Client: A tyrosine on one of the target's strands stands out to me, with the binder's middle helix lying against it. The target is DNA topoisomerase IV from Flavobacterium, possibly just one domain, and the binder is an 87-residue minibinder.

Target sequence: MNYEITKNNKQLKKYFYFLTTVTLVSCYNQERSCKDFKTGKFTSETTVEGKKFTSAFERNDSIQIENYNAVIDTFSIRWINDCEYILENVKPKNRNEKKAVHVKILNTKDLKYNFEYSFVGDAKKQFGSVTKQE

Starting binder: GKKEKVLKVLVEELADKLGGAMSPRAFQLSVGRLRDVEPDEDEEFKEAIYEVILEVFEDIAESKGLDEFDEEEAEKVYKKVMKALDD

Co-folded model of the target and the binder:
């Protein structure tokens, strides 16, 4: 009677420790994903009231060249930390383009990240996604 | 709802006129302000729509090097949006 109860408790303890260990490993892996998106060729998708907009861009350490609707815009890019960056148009065509954009990567998976963004100094956030090209 | 329908009309009318004056990000930020405004029974929503239309047309004009925006086209967009609001 007591032998079976004791054996089951030992199995339960081993199971509990195993689950705890797996959880900790998952947390460490998530921190490094943003660095994979620092440079390369990408597409972006935003949705405005059900209408989809796409753009393509190429990014290096300091410049992002973006193509939307046959227009090419060049941005300076400045990383505040691994997952946040500021975009500024280097040759703005109007007062809207003079506004800097703050981007925060919210999560990453494989070749994709989801992000929030706003004009710098504005609390209102919008969202989008970016896919890295291979 | 009525708010979603009105905003869809606004986006469709403005998107056709943007050309290269706004990136998709900037356009989403400009229109997204309207989600925080109360619905169409309030004059505040109509004023917010008008402000967004004016800002977009001013940006289009400035990107073309023009001193003034096309007031007639801006008014046409506003009337279409207001018609959707009344339906």
């Amino acid at each position: 009677m007591n032998y079976e109860i004791t054996k089951n408790n030992k199995q339960l303890k081993k199971y509990f420790y195993f689950l705890t260990t797996v959880t900790l490993v998952s947390c460490y892996n998530q921190e490094r994903s943003c660095k994979d998106f620092k440079t390369g060729k990408f597409t972006s998708e935003t949705t405005v009231e059900g209408k989809k907009f796409t753009s393509a861009f190429e990014r290096n350490d300091s410049i992002q060249i973006e193509n939307y609707n046959a227009v090419i815009d060049t941005f300076s890019i400045r990383w505040i930390n691994d997952c946040e960056y500021i975009l500024e148009n280097v040759k703005p065509k109007n007062r809207n383009e003079k506004k800097a954009v703050h981007v925060k990567i919210l999560n990453t998976k494989d070749l994709k990240y989801n992000f929030e963004y706003s004009f710098v100094g504005d609390a209102k956030k919008q969202f989008g996604s970016v896919t890295k090209q291979e | 709802g009525k708010k979603e329908k009105v905003l869809k009309v606004l986006v469709e009318e403005l998107a056709d006129k943007l050309g290269g004056a706004m990136s998709p990000r900037a356009f989403q930020l400009s229109v997204g302000r309207l989600r925080d405004v109360e619905p169409d029974e309030d004059e505040e929503f109509k004023e917010a729509i008008y402000e967004v239309i004016l800002e977009v047309f001013e940006d289009i004009a400035e990107s073309k090097g023009l001193d003034e925006f096309d007031e007639e086209e801006a008014e046409k967009v506003y009337k279409k949006v207001m018609k959707a609001l009344d339906d």

Consultant: That is target Tyr117, met by Arg25, Gln28 and Leu29 of binder helix 2. Helix 1 lies along target Val48, Glu49, Lys51 and Phe53, while helix 3 reaches target Asn94 and Arg95. Every structure and outcome here is computed, with nothing measured in a lab. Each variant is compared with the reference, the best design so far.

Client: What happens with Q28H and S63D together?

Consultant: The pair is predicted to be harmful. In helix 2, His28 keeps the glutamine's hydrogen bonds to target Tyr117 and Gln126 but loses the one to the Thr47 backbone. In helix 3, Asp63 gains a salt bridge with target Lys93, yet sits near the like charge of Glu97. Either swap could be responsible.

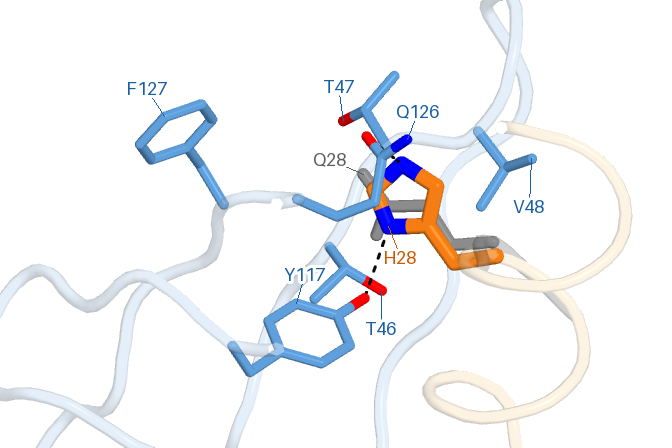
Q28H, with the old side chain gray, the new one orange and target residues, including Thr47, Tyr117 and Gln126, blue. Throughout, dashed lines are the polar contacts of just the one model drawn; the discussion ignores those that don't recur across predictions.

Client: And A21R?

Consultant: It is predicted to be harmful. Position 21, at the start of helix 2, holds target Asn94 through its backbone with either residue, and the long, charged side chain finds no partner. Binder Glu55 and Asp59 even gain hydrogen bonds to target Asn96, so the contacts don't explain the decline.

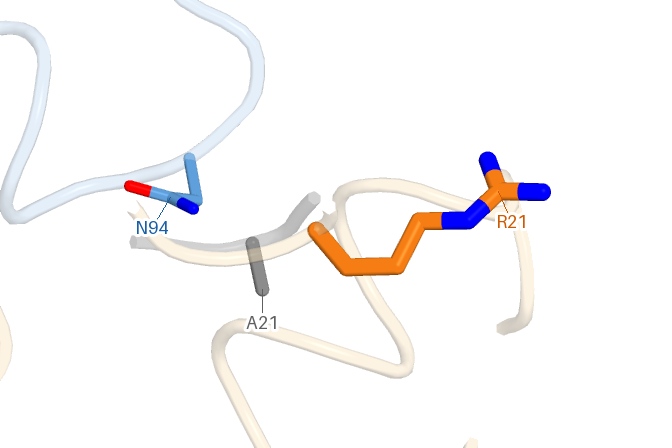
A21R beside target Asn94.

Client: How does G32A fare?

Consultant: This swap is predicted to be helpful, and it enters the reference. Gly32 only grazes target Gln126, whereas alanine's methyl group rests against it. Alanine also favors a helix more than glycine does, which may steady helix 2. Binder Ser30 gains a hydrogen bond to target Asn96, though Gln28 loses those to Thr47 and Tyr117.

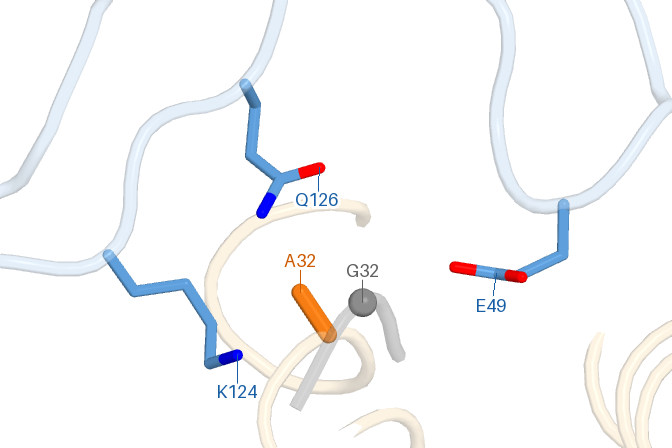
G32A with target Glu49, Lys124 and Gln126.

Client: What about S30D?

Consultant: The prediction is that it is very harmful. Aspartate still hydrogen-bonds to target Asn96, but binder Gly20, Ser23 and Phe27 lose their contacts with target Lys93, Tyr68 and Val48, respectively. I infer that a larger side chain here, charged as well, disturbs how helix 2 sits.

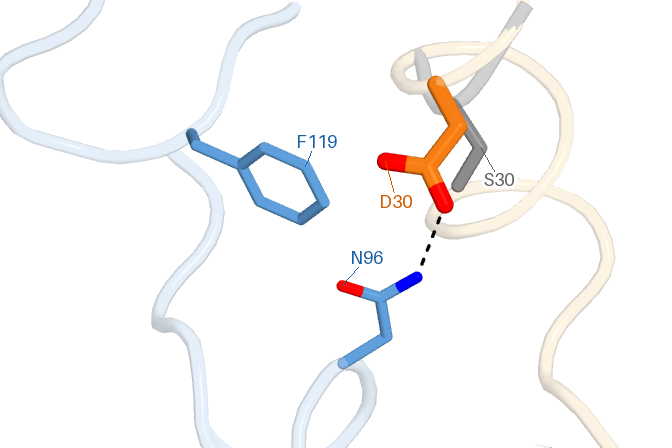
S30D near target Asn96 and Phe119.

Client: Suppose R33Y is combined with E62Y?

Consultant: That combination is predicted to be harmful. Arg33, in helix 2, has no lasting target contact, and Tyr33 leans on target Lys124. In helix 3, Tyr62 lies against target Lys93 and Asn94, giving up the glutamate's salt bridge and backbone hydrogen bond with Arg95. Losing that polar pairing is a plausible cost, though the swaps aren't separated.

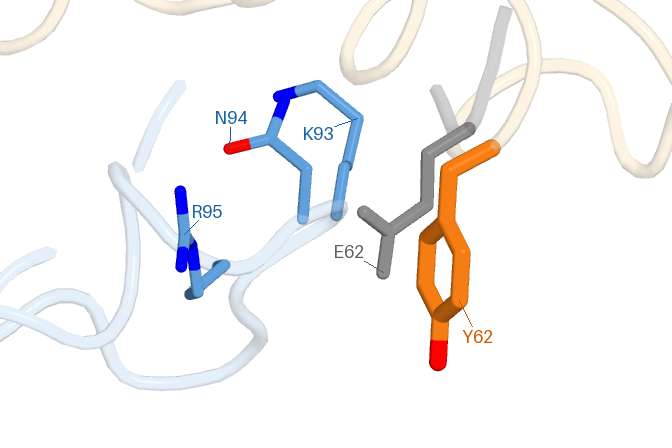
E62Y with target Lys93, Asn94 and Arg95.

Client: What does L29F do?

Consultant: It is predicted to be harmless, with no clear gain, so leucine stays. Both residues nestle against target Tyr117, Phe119 and Gln126, and the ring trades Ser118 for Asp122 and Lys124. This partly aromatic patch seems to accept either hydrophobic side chain.

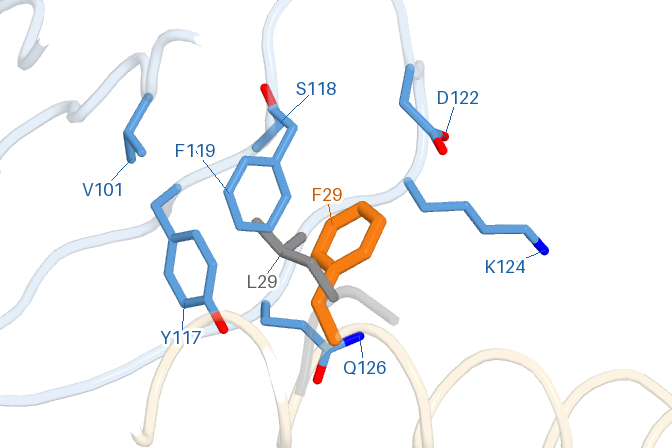
L29F among target Tyr117, Phe119, Asp122, Lys124 and Gln126.

Client: And A32N with D36Q?

Consultant: Together they are predicted to be harmful. Asn32 adds a hydrogen bond to target Gln126. At the end of helix 2, Gln36 still touches target Lys124 but, being neutral, cannot keep the aspartate's salt bridge. That loss may outweigh the new bond, or asparagine may suit the helix less than alanine does.

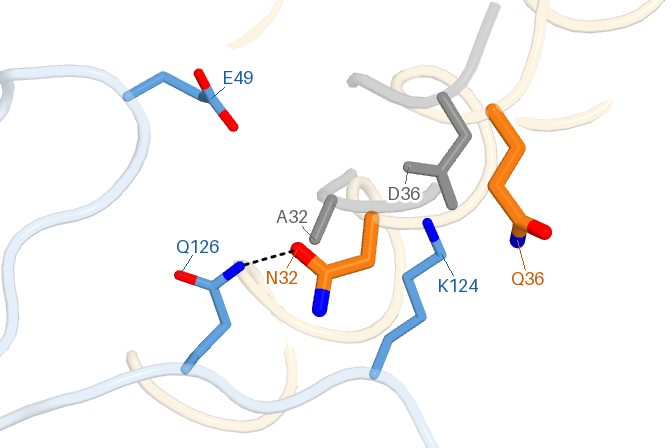
A32N and D36Q with target Glu49, Lys124 and Gln126.

Client: How about A21S?

Consultant: Serine here is predicted to be helpful, and the reference now carries it along with G32A. The backbone hydrogen bond to target Asn94 disappears, and Ser21 merely brushes Val71 and Lys93. Meanwhile, binder Ser23 bonds to target Asp73, Arg25 reaches Val101 and Ala26 meets Asn96. The benefit seems to come from the helix settling differently, which a small polar residue may allow where arginine does not.

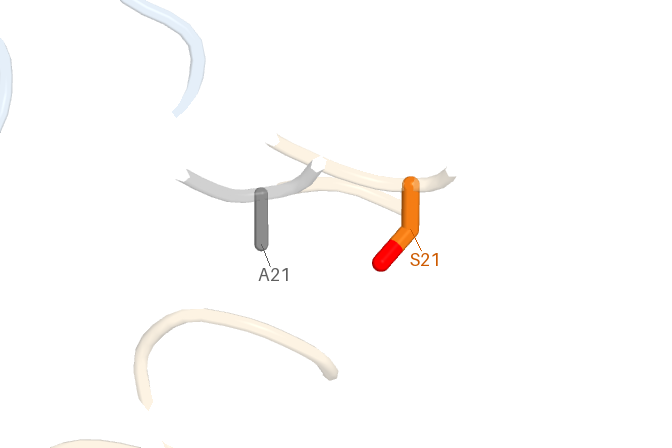
A21S, with the old binder laid onto the new pose and no target residue near enough to draw.

Client: What comes of P24I plus D59L?

Consultant: They are predicted to be harmless overall, and neither is kept. Ile24 covers target Phe53 and Tyr68 as proline does. In helix 3, Leu59 stays against target Asn96 but loses the aspartate's hydrogen bond to it and its contact with Asn94. New polar links, including binder Asp16 to target Lys51 and binder Ser21 to target Glu66, may compensate.

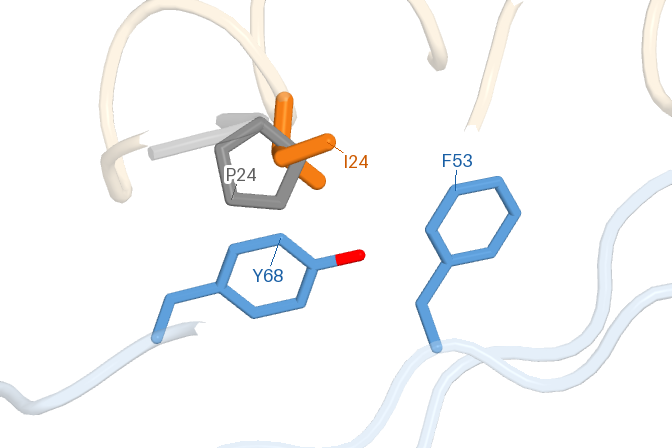
P24I against target Phe53 and Tyr68.

Client: And A26I?

Consultant: This one is predicted to be severely harmful. Ala26 in helix 2 touches target Asn96, and isoleucine extends to Glu97 and Phe119 too, while binder Ser23 loses its bond to target Asp73. More contact need not mean a better fit: the branched side chain probably crowds a space suited to a methyl group.

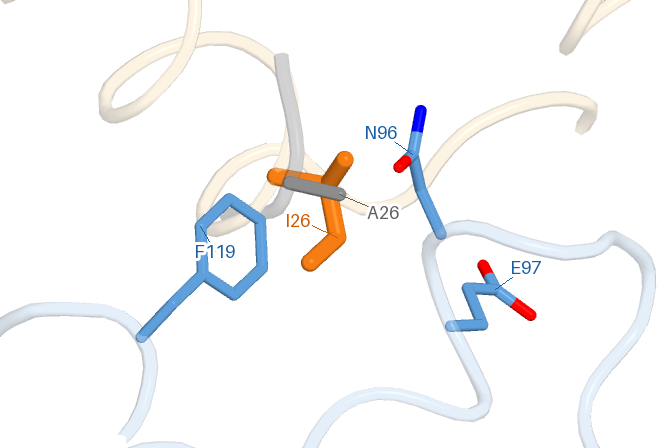
A26I with target Asn96, Glu97 and Phe119.

Client: What if S30N comes with E62M?

Consultant: The variant is predicted to be very harmful. Ser30 only skims target Asn96 in this reference, and Asn30 does little more, also brushing Phe119. Met62 lies on target Asn94 and Arg95 but loses the hydrogen bond to the Arg95 backbone. Both positions have appeared in harmful variants already, so the blame can't be assigned.

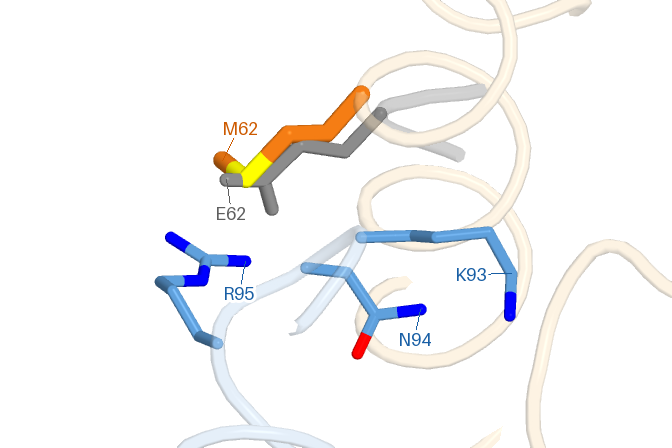
E62M with target Lys93, Asn94 and Arg95.

Client: How do P24V and Q28G do?

Consultant: The two are predicted to be helpful, and both join the reference. Val24 keeps the contact with target Phe53 and Tyr68. Gly28 retains a backbone hydrogen bond to target Gln126 but sheds the glutamine's bonds to Thr46 and Tyr117 and its contact with Val48 and Phe53. Binder Leu18 now meets target Phe53, and binder Ser21 bonds to target Glu66. Less bulk may let the helix seat better, but neither swap can be credited alone.

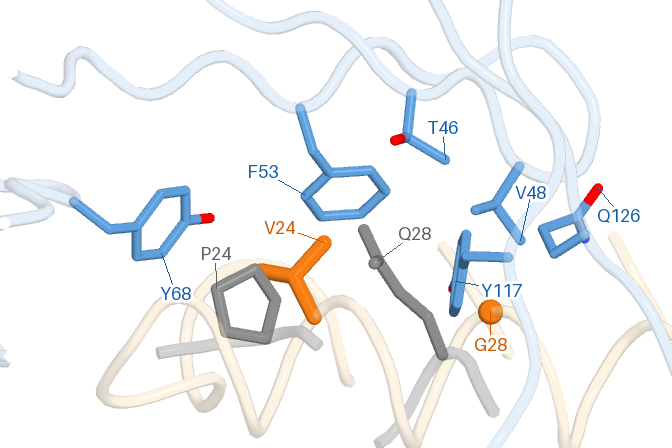
Q28G and P24V with target Val48, Phe53, Tyr68, Tyr117 and Gln126.

Client: What about V31I?

Consultant: It is predicted to be harmless, about level with the reference, which keeps valine. Either residue in helix 2 rests on target Val48 and Glu49, and binder Phe27 regains contact with target Phe53. There appears to be room for an extra carbon, but little reward.

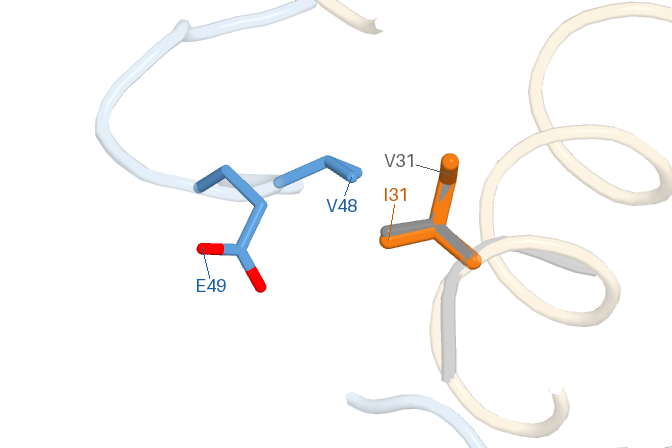
V31I against target Val48 and Glu49.

Client: And E12N?

Consultant: That swap is predicted to be harmful. Glu12 in helix 1 has no persistent target contact, and Asn12 only grazes target Lys51, while binder Val11 loses target Phe53. Glutamate may offer a loose attraction to the lysine, or simply support the helix better.

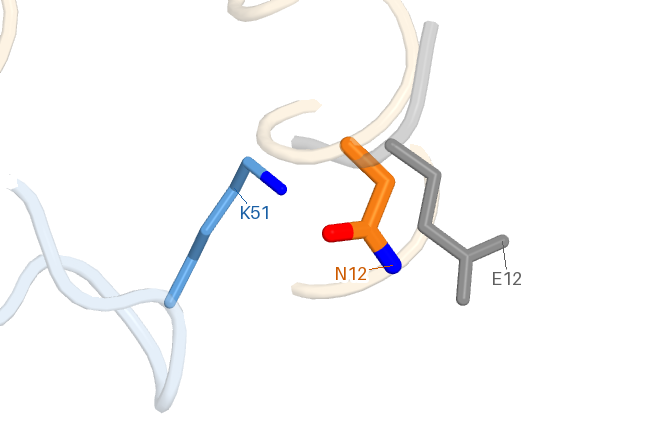
E12N near target Lys51.

Client: What if G19E accompanies E12N?

Consultant: The pairing is also predicted to be harmful. Asn12 again brushes target Lys51, and position 19, in the loop before helix 2, hardly reaches target Val71 with either residue. Binder Ala32 shifts from target Lys124 to Gln126. Since E12N is unfavorable alone, this says little about G19E beyond its not rescuing the design.

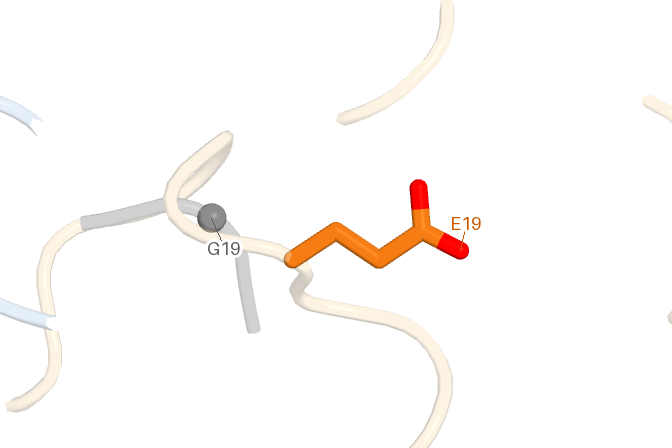
G19E, with no target residue close enough to show.

Client: And G19E with V37Y?

Consultant: These are predicted to be harmful too. Glu19 remains at the fringe of target Val71, and position 37, in the loop after helix 2, makes no regular target contact before or after. Binder Ser21 stops resting on target Glu66. The loop might need glycine's flexibility, but the contacts leave the cause open.

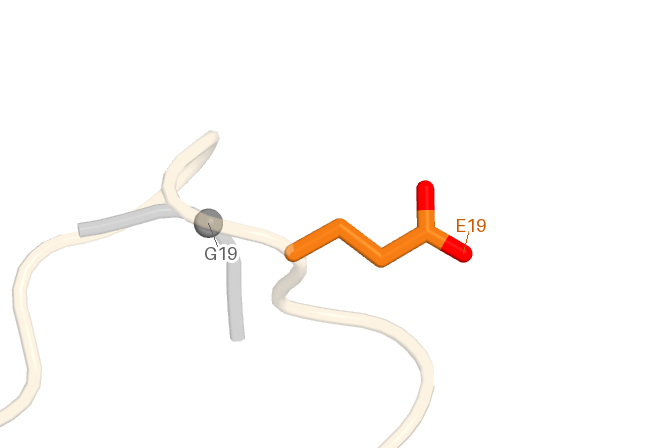
G19E in the variant with V37Y, with no target residue within drawing range.

Client: What does F57A do?

Consultant: It is predicted to be strongly harmful. Neither residue at this helix 3 position holds the target, yet binder Leu18 loses target Phe53 and binder Ser21 loses target Glu66. Phenylalanine probably supports the binder's own core, so removing it could displace the parts that do make contact.

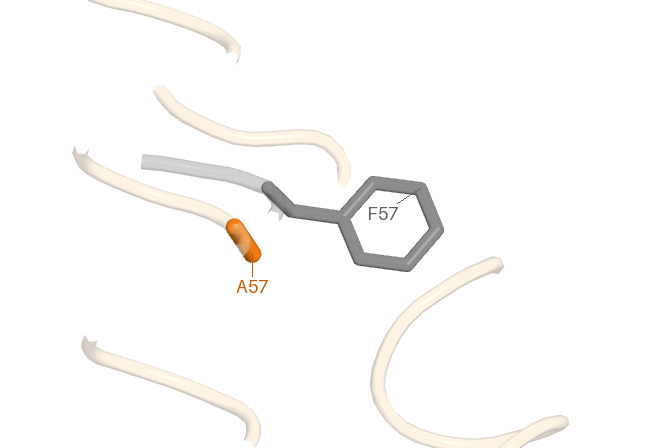
F57A, with no target residue near enough to appear.

Client: Which design comes out best overall?

Consultant: The one carrying A21S, P24V, Q28G and G32A. It is predicted to be far better than the start, with a confidently modelled interface, though whether it really binds is unknown.

Final binder: GKKEKVLKVLVEELADKLGGSMSVRAFGLSVARLRDVEPDEDEEFKEAIYEVILEVFEDIAESKGLDEFDEEEAEKVYKKVMKALDD

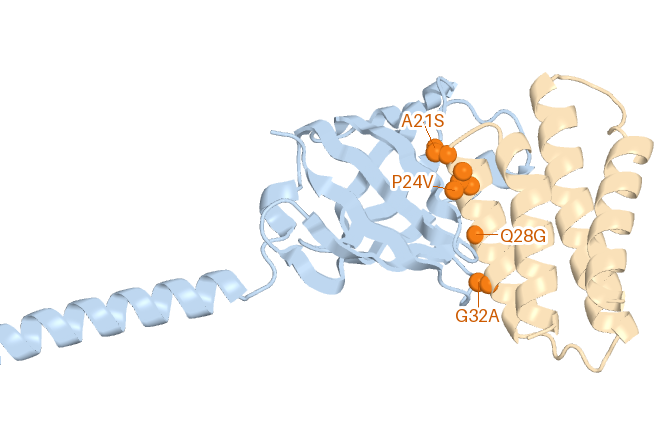
The whole final complex, with the target pale blue, the binder pale orange and side chains that differ from the start as orange spheres.

Client: So what does this target want from a binder?

Consultant: The predictions favor a central helix that lays hydrophobic side chains on the target's strands. Binder Met22 meets target Phe75, Val101 and Phe119, and Val24 meets Phe53 and Tyr68. Leucine or phenylalanine at 29 covers target Tyr117 and Phe119, and valine or isoleucine at 31 covers Val48. Binder Val11, Ala15 and Leu18 add to the cover of target Phe53.

Between these, the predictions favor small residues: serine at 21 and 30, alanine at 26 and 32, and glycine at 28, at least alongside Val24. Complementary charges surround them, pairing binder Arg25 with target Glu66, Arg33 with Asp122, Arg35 with Glu49, Asp36 with Lys124 and Glu58 with Arg95, although none is tested in isolation. Binder Glu62 holds the backbone of target Arg95, and both variants replacing it fare worse.

The predictions argue against arginine at 21, added bulk at 26 and aspartate at 30. They also favor keeping binder Glu12 and Phe57, even though neither has a lasting contact with the target.